# Side-chain replacements in a minibinder against a HicB family antitoxin

The target is a type II toxin-antitoxin system HicB family antitoxin from Bifidobacterium.

Target sequence: MKKLKKIKAICRRSDNWWAIEVPEIPGLYTQARRLDQVEDEVRDAARMLGVAPIEIQIDVRIDDDTRQMVDELFAKRTEARKAQEEASRLTRSAVVALRGKGLTVRDVEAMTGVSPQRVSALQHA

Starting binder sequence: MSDKDLNTVIRQFFKELKEKIEAGEAKVYGEEAFELAKEILEYVRKQEPKDAEEARRLLDEKFEELTR

A model of the two together, with the target as the first chain:
Amino acid sequence: MKKLKKIKAICRRSDNWWAIEVPEIPGLYTQARRLDQVEDEVRDAARMLGVAPIEIQIDVRIDDDTRQMVDELFAKRTEARKAQEEASRLTRSAVVALRGKGLTVRDVEAMTGVSPQRVSALQHA
Amino acid sequence: MSDKDLNTVIRQFFKELKEKIEAGEAKVYGEEAFELAKEILEYVRKQEPKDAEEARRLLDEKFEELTR
């Protein structure tokens, strides 16, 4: 059994199926109904050709408009995640600063919306 | 026939085709190879073969048609 470190499974839509080729493994052409079946199908086809890939990269080839839509979705999710991380850092900083000025946990809640229990927890971290 | 059984026939077909190409008994050009494979697979799926013998016959027939 020949071992390959990394291969790419190129998947193109074919009616209600995914047609699959693996250029690094000559003769590997196959198919799957769903993308989550591609890795197992590629490993089975590769085994029949005497090859054992270690890592399989799934490369989904779809029309440009659909690709752009998915790319924008992931970009927006990344922006939201980063904004949430920043808001969390600012919340901790604000709580610490306000408590350091002598405001009660109830006053900090009124200013920030952070519960008194959470204000106390952030101070002791 | 099940998807798994059909795919077993498909894998064997392309393995044998690869062996013929390596032996100089058939040629399939690289830029069109995947498009040819897709067309063969679409045809066989649409015929809904009932067993492995029929599936293999359909694969062979379509390949010969497309490479005539």

All structures and binding outcomes described here are computed, and none has been measured.

## Leu41 to Ile

The binder bearing Leu41 to Ile is predicted to engage the target far less tightly than the starting sequence, our initial working design. Leu41, on the binder's second helix, rests against target Gln31, whereas with isoleucine no reliable complex emerges. The side chains are isomers, so shape is the likely problem: branching next to the backbone may leave too little bulk facing the target. Leucine stays.

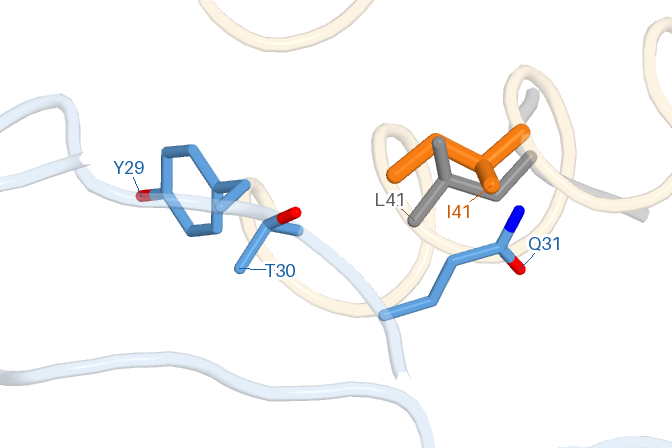
Binder Leu41 (gray) to Ile (orange), with target Tyr29, Thr30 and Gln31 in blue. These views use one predicted model apiece and draw its polar contacts as dashes; the text counts only contacts that most of the models share.

## Arg11 to Lys

Next to the working design, the Arg11 to Lys variant is predicted to bind better. On the binder's first helix, Arg11 forms salt bridges with target Glu41 and Asp44 and lies against Asp44, Ala45 and Met48. Lysine keeps the salt bridges and packs against target Thr30, Ala45 and Met48, suggesting that a slimmer cation fits this acidic patch more comfortably.

Elsewhere, binder Gln12 gains contact with target Met48 and binder Lys38 with target Arg12, while binder Asn7 loses its hydrogen bond to target Glu41. This variant becomes the working design.

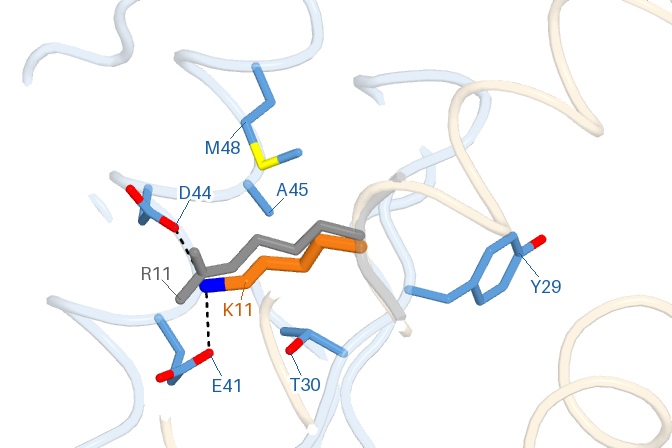
Binder Arg11 to Lys, near target Thr30, Glu41, Asp44, Ala45 and Met48.

## Arg45 to Trp

The Arg45 to Trp variant shows greatly reduced binding in the prediction. From the second helix, binder Arg45 hydrogen-bonds to target Ser14, including its backbone, and to target Gln31. It also pairs with target Asp15 and leans on target Trp17 and Gln31. The tryptophan variant cannot be placed with confidence, probably because a rigid, neutral indole cannot reproduce the guanidinium's polar network. Arginine is retained.

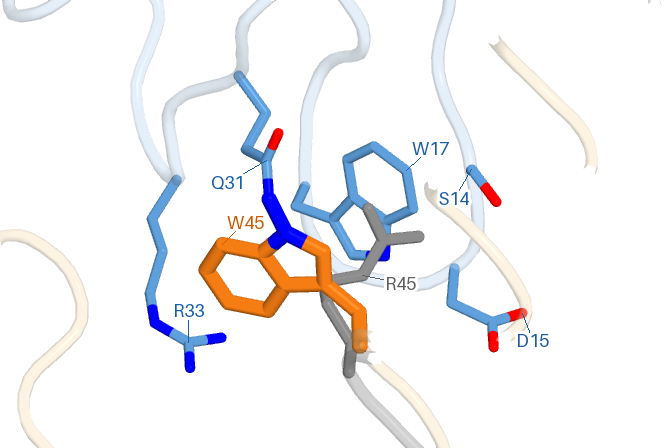
Binder Arg45 to Trp, with target Ser14, Asp15, Trp17, Gln31 and Arg33.

## Arg45 to Glu

In terms of predicted binding, Arg45 to Glu makes the binder far inferior to the working design. There is no trustworthy pose to inspect, but a carboxylate cannot donate arginine's hydrogen bonds to target Ser14 and Gln31. It would presumably also repel target Asp15, which arginine attracts. The replacement is dropped.

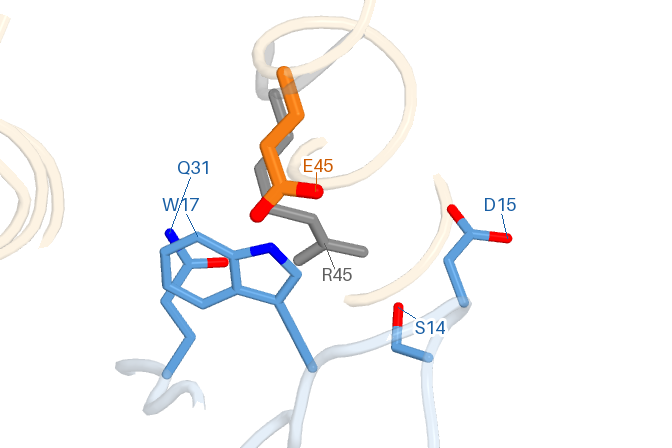
Binder Arg45 to Glu, laid onto the earlier design's pose beside target Ser14, Asp15, Trp17 and Gln31.

## Asp3 to Tyr

The binder bearing Asp3 to Tyr is expected to engage the target less tightly than the working design does. Near the start of the first helix, Asp3 touches target Trp17 and Arg33 and forms a salt bridge with the latter. Tyrosine packs against target Trp17 and Ala32 and hydrogen-bonds to target Glu41 and the Gln31 backbone.

Among other shifts, binder Lys46 gains a salt bridge to target Asp15, while binder Ile10 loses touch with target Gln31. The new contacts apparently fail to repay the lost charge pair and packing, so aspartate stays.

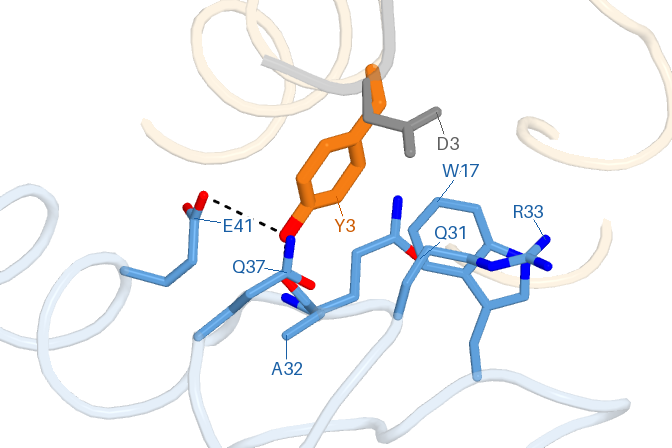
Binder Asp3 to Tyr, among target Trp17, Gln31, Ala32, Arg33 and Glu41.

## Arg45 to Tyr

Next to the working design, the Arg45 to Tyr variant is computed to bind far worse, and it finds no well-defined position on the target. A phenol can donate a hydrogen bond, but it lacks the charge and flexibility that probably let arginine reach target Ser14, Asp15 and Gln31 together. The working design is unchanged.

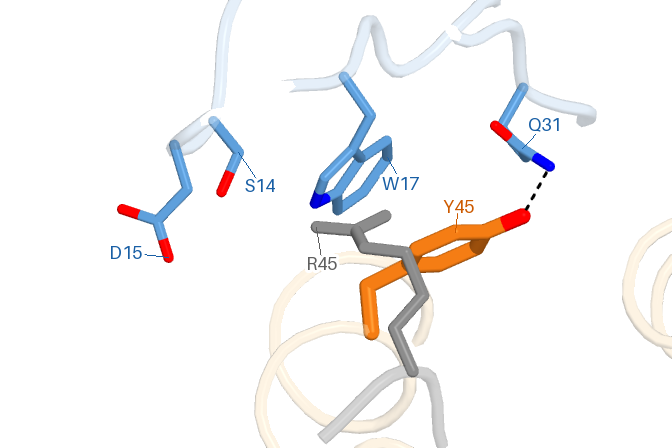
Binder Arg45 to Tyr, with target Ser14, Asp15, Trp17 and Gln31.

## Leu41 to Arg

The Leu41 to Arg variant shows sharply reduced predicted binding. Leucine offers target Gln31 a compact nonpolar surface, and with arginine the bound arrangement becomes uncertain. A plausible reading is that a long, charged side chain is costly to accommodate in this part of the interface. The replacement is discarded.

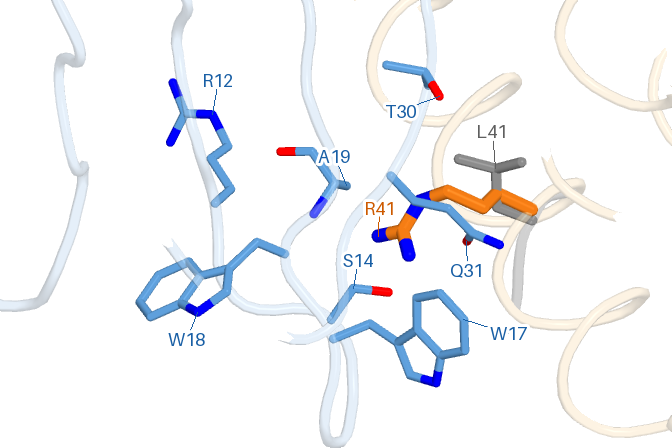
Binder Leu41 to Arg, laid onto the earlier design's pose near target Arg12, Ser14, Trp17, Ala19, Thr30 and Gln31.

## Leu41 to Met

In terms of predicted binding, Leu41 to Met makes the binder superior to the working design. Where leucine meets only target Gln31, methionine also reaches target Ala19 and Thr30. Its unbranched, flexible chain seems able to spread across these strands in a way that leucine and isoleucine cannot, without bringing in arginine's charge.

Nearby, binder Lys38 shifts its packing from target Arg12 to Ser14, and binder Arg45 stops packing against target Gln31 but keeps the hydrogen bond. Met41 joins Lys11 in the working design.

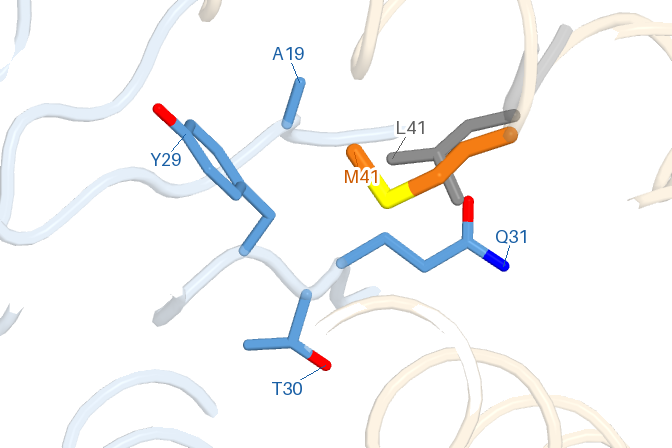
Binder Leu41 to Met, with target Ala19, Tyr29, Thr30 and Gln31.

## Lys27 to Glu

The binder bearing Lys27 to Glu is predicted to engage the target about as tightly as the working design does. This position lies in a binder loop, where neither residue makes a lasting contact with the target. That probably explains why even a charge reversal matters little. The replacement is not carried forward.

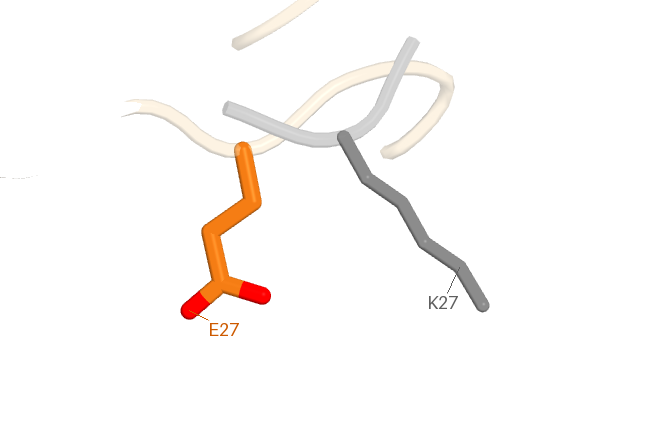
Binder Lys27 to Glu, with no target residue close enough to draw.

## Ile40 to Leu

Next to the working design, the Ile40 to Leu variant binds about equally well in the model. Although it adjoins binder Met41 on the second helix, neither isomer holds a contact with the target. Successive helical residues point in quite different directions, so neighbours can differ greatly in sensitivity. Isoleucine stays.

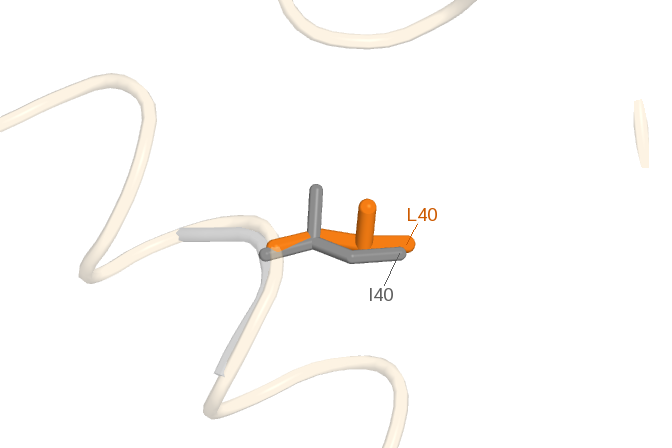
Binder Ile40 to Leu, with no target residue within drawing range.

## Glu32 to Asn

The Glu32 to Asn variant shows essentially unchanged predicted binding. This binder loop residue has no persistent partner on the target before or after replacement, so its length and negative charge appear unimportant to the interface. The working design keeps glutamate.

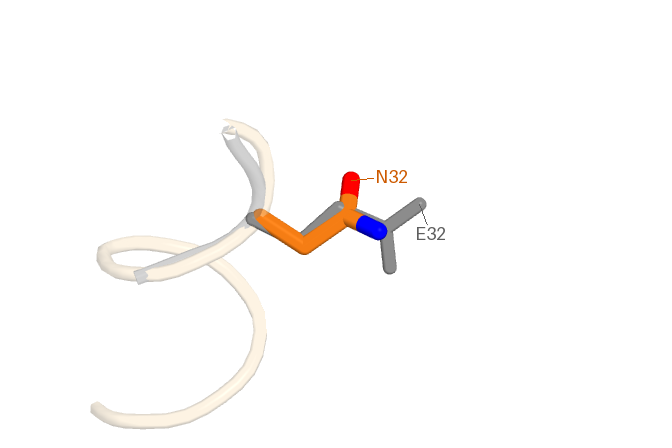
Binder Glu32 to Asn, with no target residue near enough to show.

## Met41 to Ala

In terms of computed binding, Met41 to Ala leaves the binder far inferior to the working design. Methionine covers target Ala19, Thr30 and Gln31, while the alanine variant yields no dependable complex. Alanine suits a helix well, so the likelier cause is that its methyl group cannot span the gap to the target's strands. Methionine is retained.

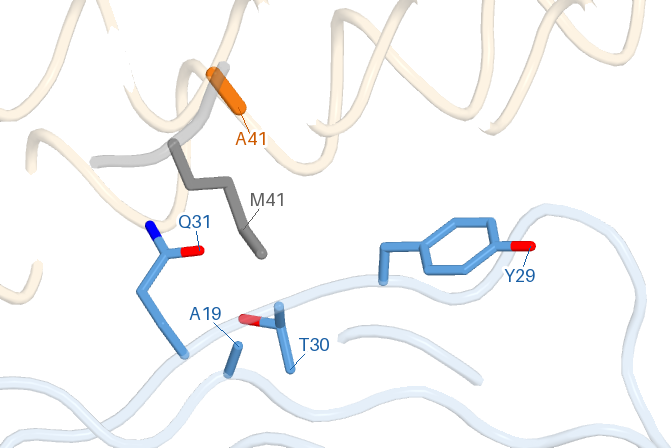
Binder Met41 to Ala, with target Ala19, Tyr29, Thr30 and Gln31.

## Lys15 to Pro

The binder bearing Lys15 to Pro is predicted to engage the target far less tightly than the working design does. Lys15 lies against target Met48 and Leu49, and proline keeps only the Leu49 contact. Binder Asn7 also loses its packing against target Glu41. Because proline lacks the backbone amide hydrogen that a helix needs, distortion of the binder's first helix may compound the local loss. Lysine stays.

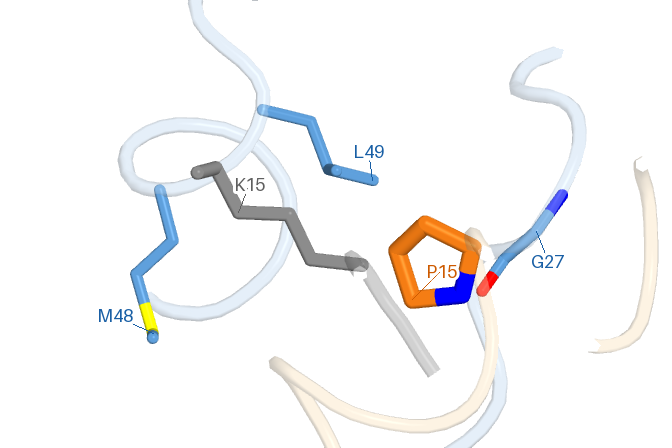
Binder Lys15 to Pro, near target Gly27, Met48 and Leu49.

## Arg45 to Tyr alongside Met41

Next to the working design, which now carries Met41, the Arg45 to Tyr variant is predicted to bind far worse. This time the contacts can be read: tyrosine rests against target Trp17 and Gln31, but arginine's hydrogen bonds to target Ser14 and Gln31 are gone. Binder Phe34 also loses contact with target Ile10. Packing alone seems unable to stand in for those polar interactions, and arginine is kept.

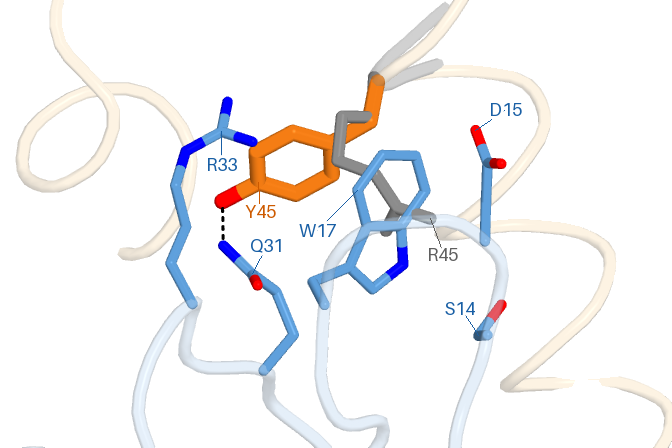
Binder Arg45 to Tyr, with target Ser14, Asp15, Trp17, Gln31 and Arg33.

## Lys38 to Arg

The Lys38 to Arg variant shows about the same modelled binding as the working design. Both side chains reach from the second helix to target Ser14 and Ala19. Lysine hydrogen-bonds to the backbone of target Arg13, whereas arginine bonds to target Ser14.

Meanwhile, binder Arg45 loses a hydrogen bond to that serine, and binder Glu42 no longer sits close to the like charge of target Asp15. The gains and losses plausibly cancel, and lysine stays.

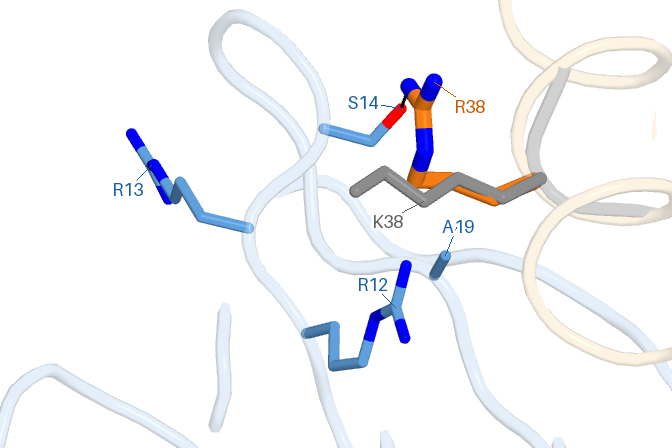
Binder Lys38 to Arg, beside target Arg12, Arg13, Ser14 and Ala19.

## Gln12 to Met

In terms of predicted binding, Gln12 to Met puts the binder on par with the working design. Either side chain touches target Met48 from the first helix. Making that contact more hydrophobic brings no evident benefit, perhaps because methionine reaches nothing new. Glutamine is retained.

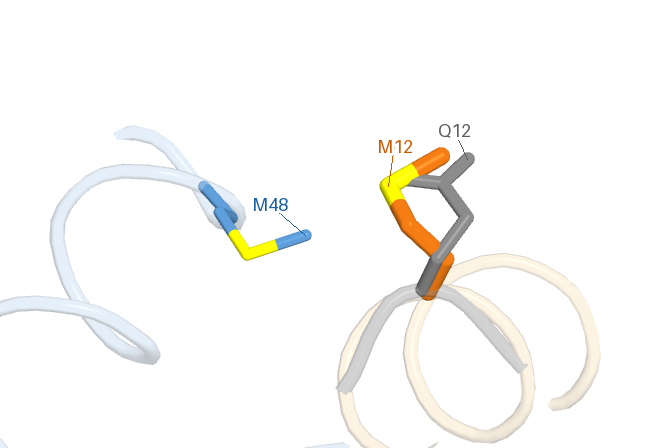
Binder Gln12 to Met, beside target Met48.

## Asn7 to Arg

The binder bearing Asn7 to Arg is expected to engage the target far less tightly than the working design does. On the first helix, Asn7 hydrogen-bonds to the backbone and side chain of target Gln31 and touches target Glu41. Arginine trades all this for a salt bridge to that glutamate.

Binder Asp3 also loses its salt bridge to target Arg33, and binder Arg45 its hydrogen bonds to target Ser14, despite some new packing elsewhere. The longer side chain probably unsettles a polar network that a short amide fits neatly. Asparagine stays.

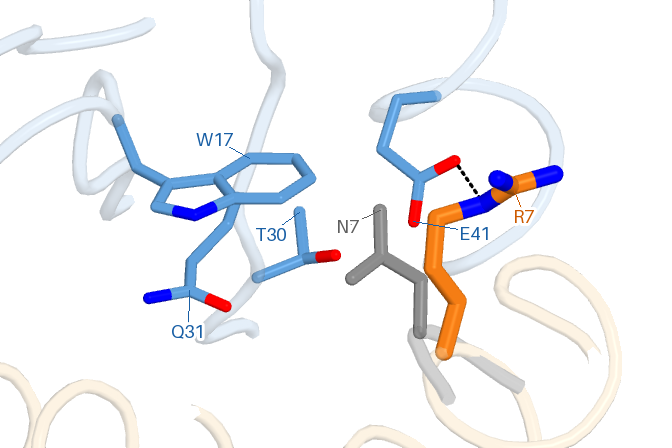
Binder Asn7 to Arg, with target Trp17, Thr30, Gln31 and Glu41.

## Ala33 to Leu

Next to the working design, the Ala33 to Leu variant is predicted to bind about equally well. On the second helix, alanine only grazes target Tyr29, while leucine settles against it. The neighbouring binder Phe34, however, loses contact with target Ile10, which may offset the gain. The replacement is not adopted.

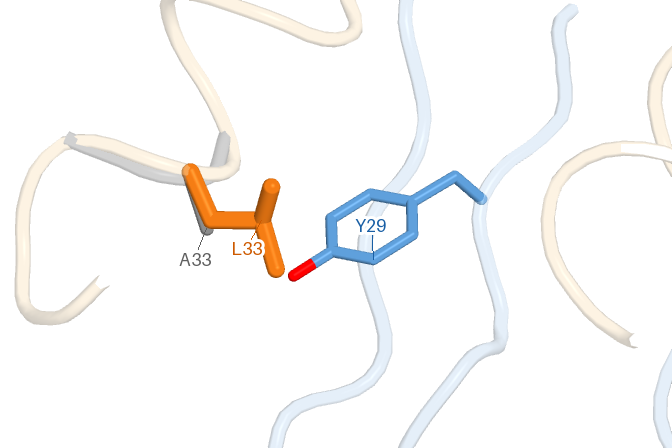
Binder Ala33 to Leu, beside target Tyr29.

## The final design

The best design of the run carries Arg11 to Lys and Leu41 to Met, and it is predicted to bind far better than the starting binder, with a confidently modelled interface.

Final sequence: MSDKDLNTVIKQFFKELKEKIEAGEAKVYGEEAFELAKEIMEYVRKQEPKDAEEARRLLDEKFEELTR

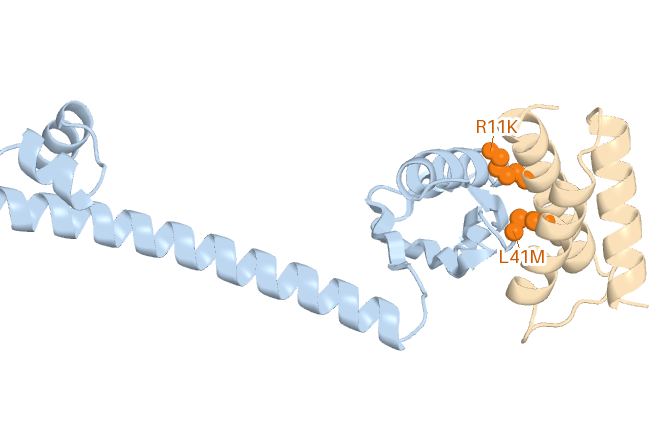
The whole final complex, with the target in pale blue, the binder in pale orange and the replaced side chains, binder Lys11 and Met41, as orange spheres.

## What this target wants from a binder

The predictions favor close packing and specific hydrogen bonds around target Gln31. At binder position 41 they prefer methionine, a flexible nonpolar chain that covers target Ala19, Thr30 and Gln31. Leucine comes next, and isoleucine, alanine and arginine fare far worse. Around it, they favor the short amide of binder Asn7, bonded to target Gln31, and the guanidinium of binder Arg45, bonded to target Ser14 and Gln31.

They also favor complementary charges: lysine over arginine at binder position 11, facing target Glu41 and Asp44, and aspartate over tyrosine at position 3, facing target Arg33. Binder Lys15 covers target Met48 and Leu49. Binder Phe14, Phe34 and Ala37 gather around target Tyr29, with Phe34 spreading across the neighbouring strands, but their importance is inferred from contacts alone.

Binder positions 12, 27, 32, 33, 38 and 40 tolerate the replacements tried, with no predicted gain. What the predictions disfavor is proline at position 15 of the first helix, aromatic or acidic residues at position 45, and larger side chains at positions 3 and 7 that make new contacts at the expense of existing polar ones.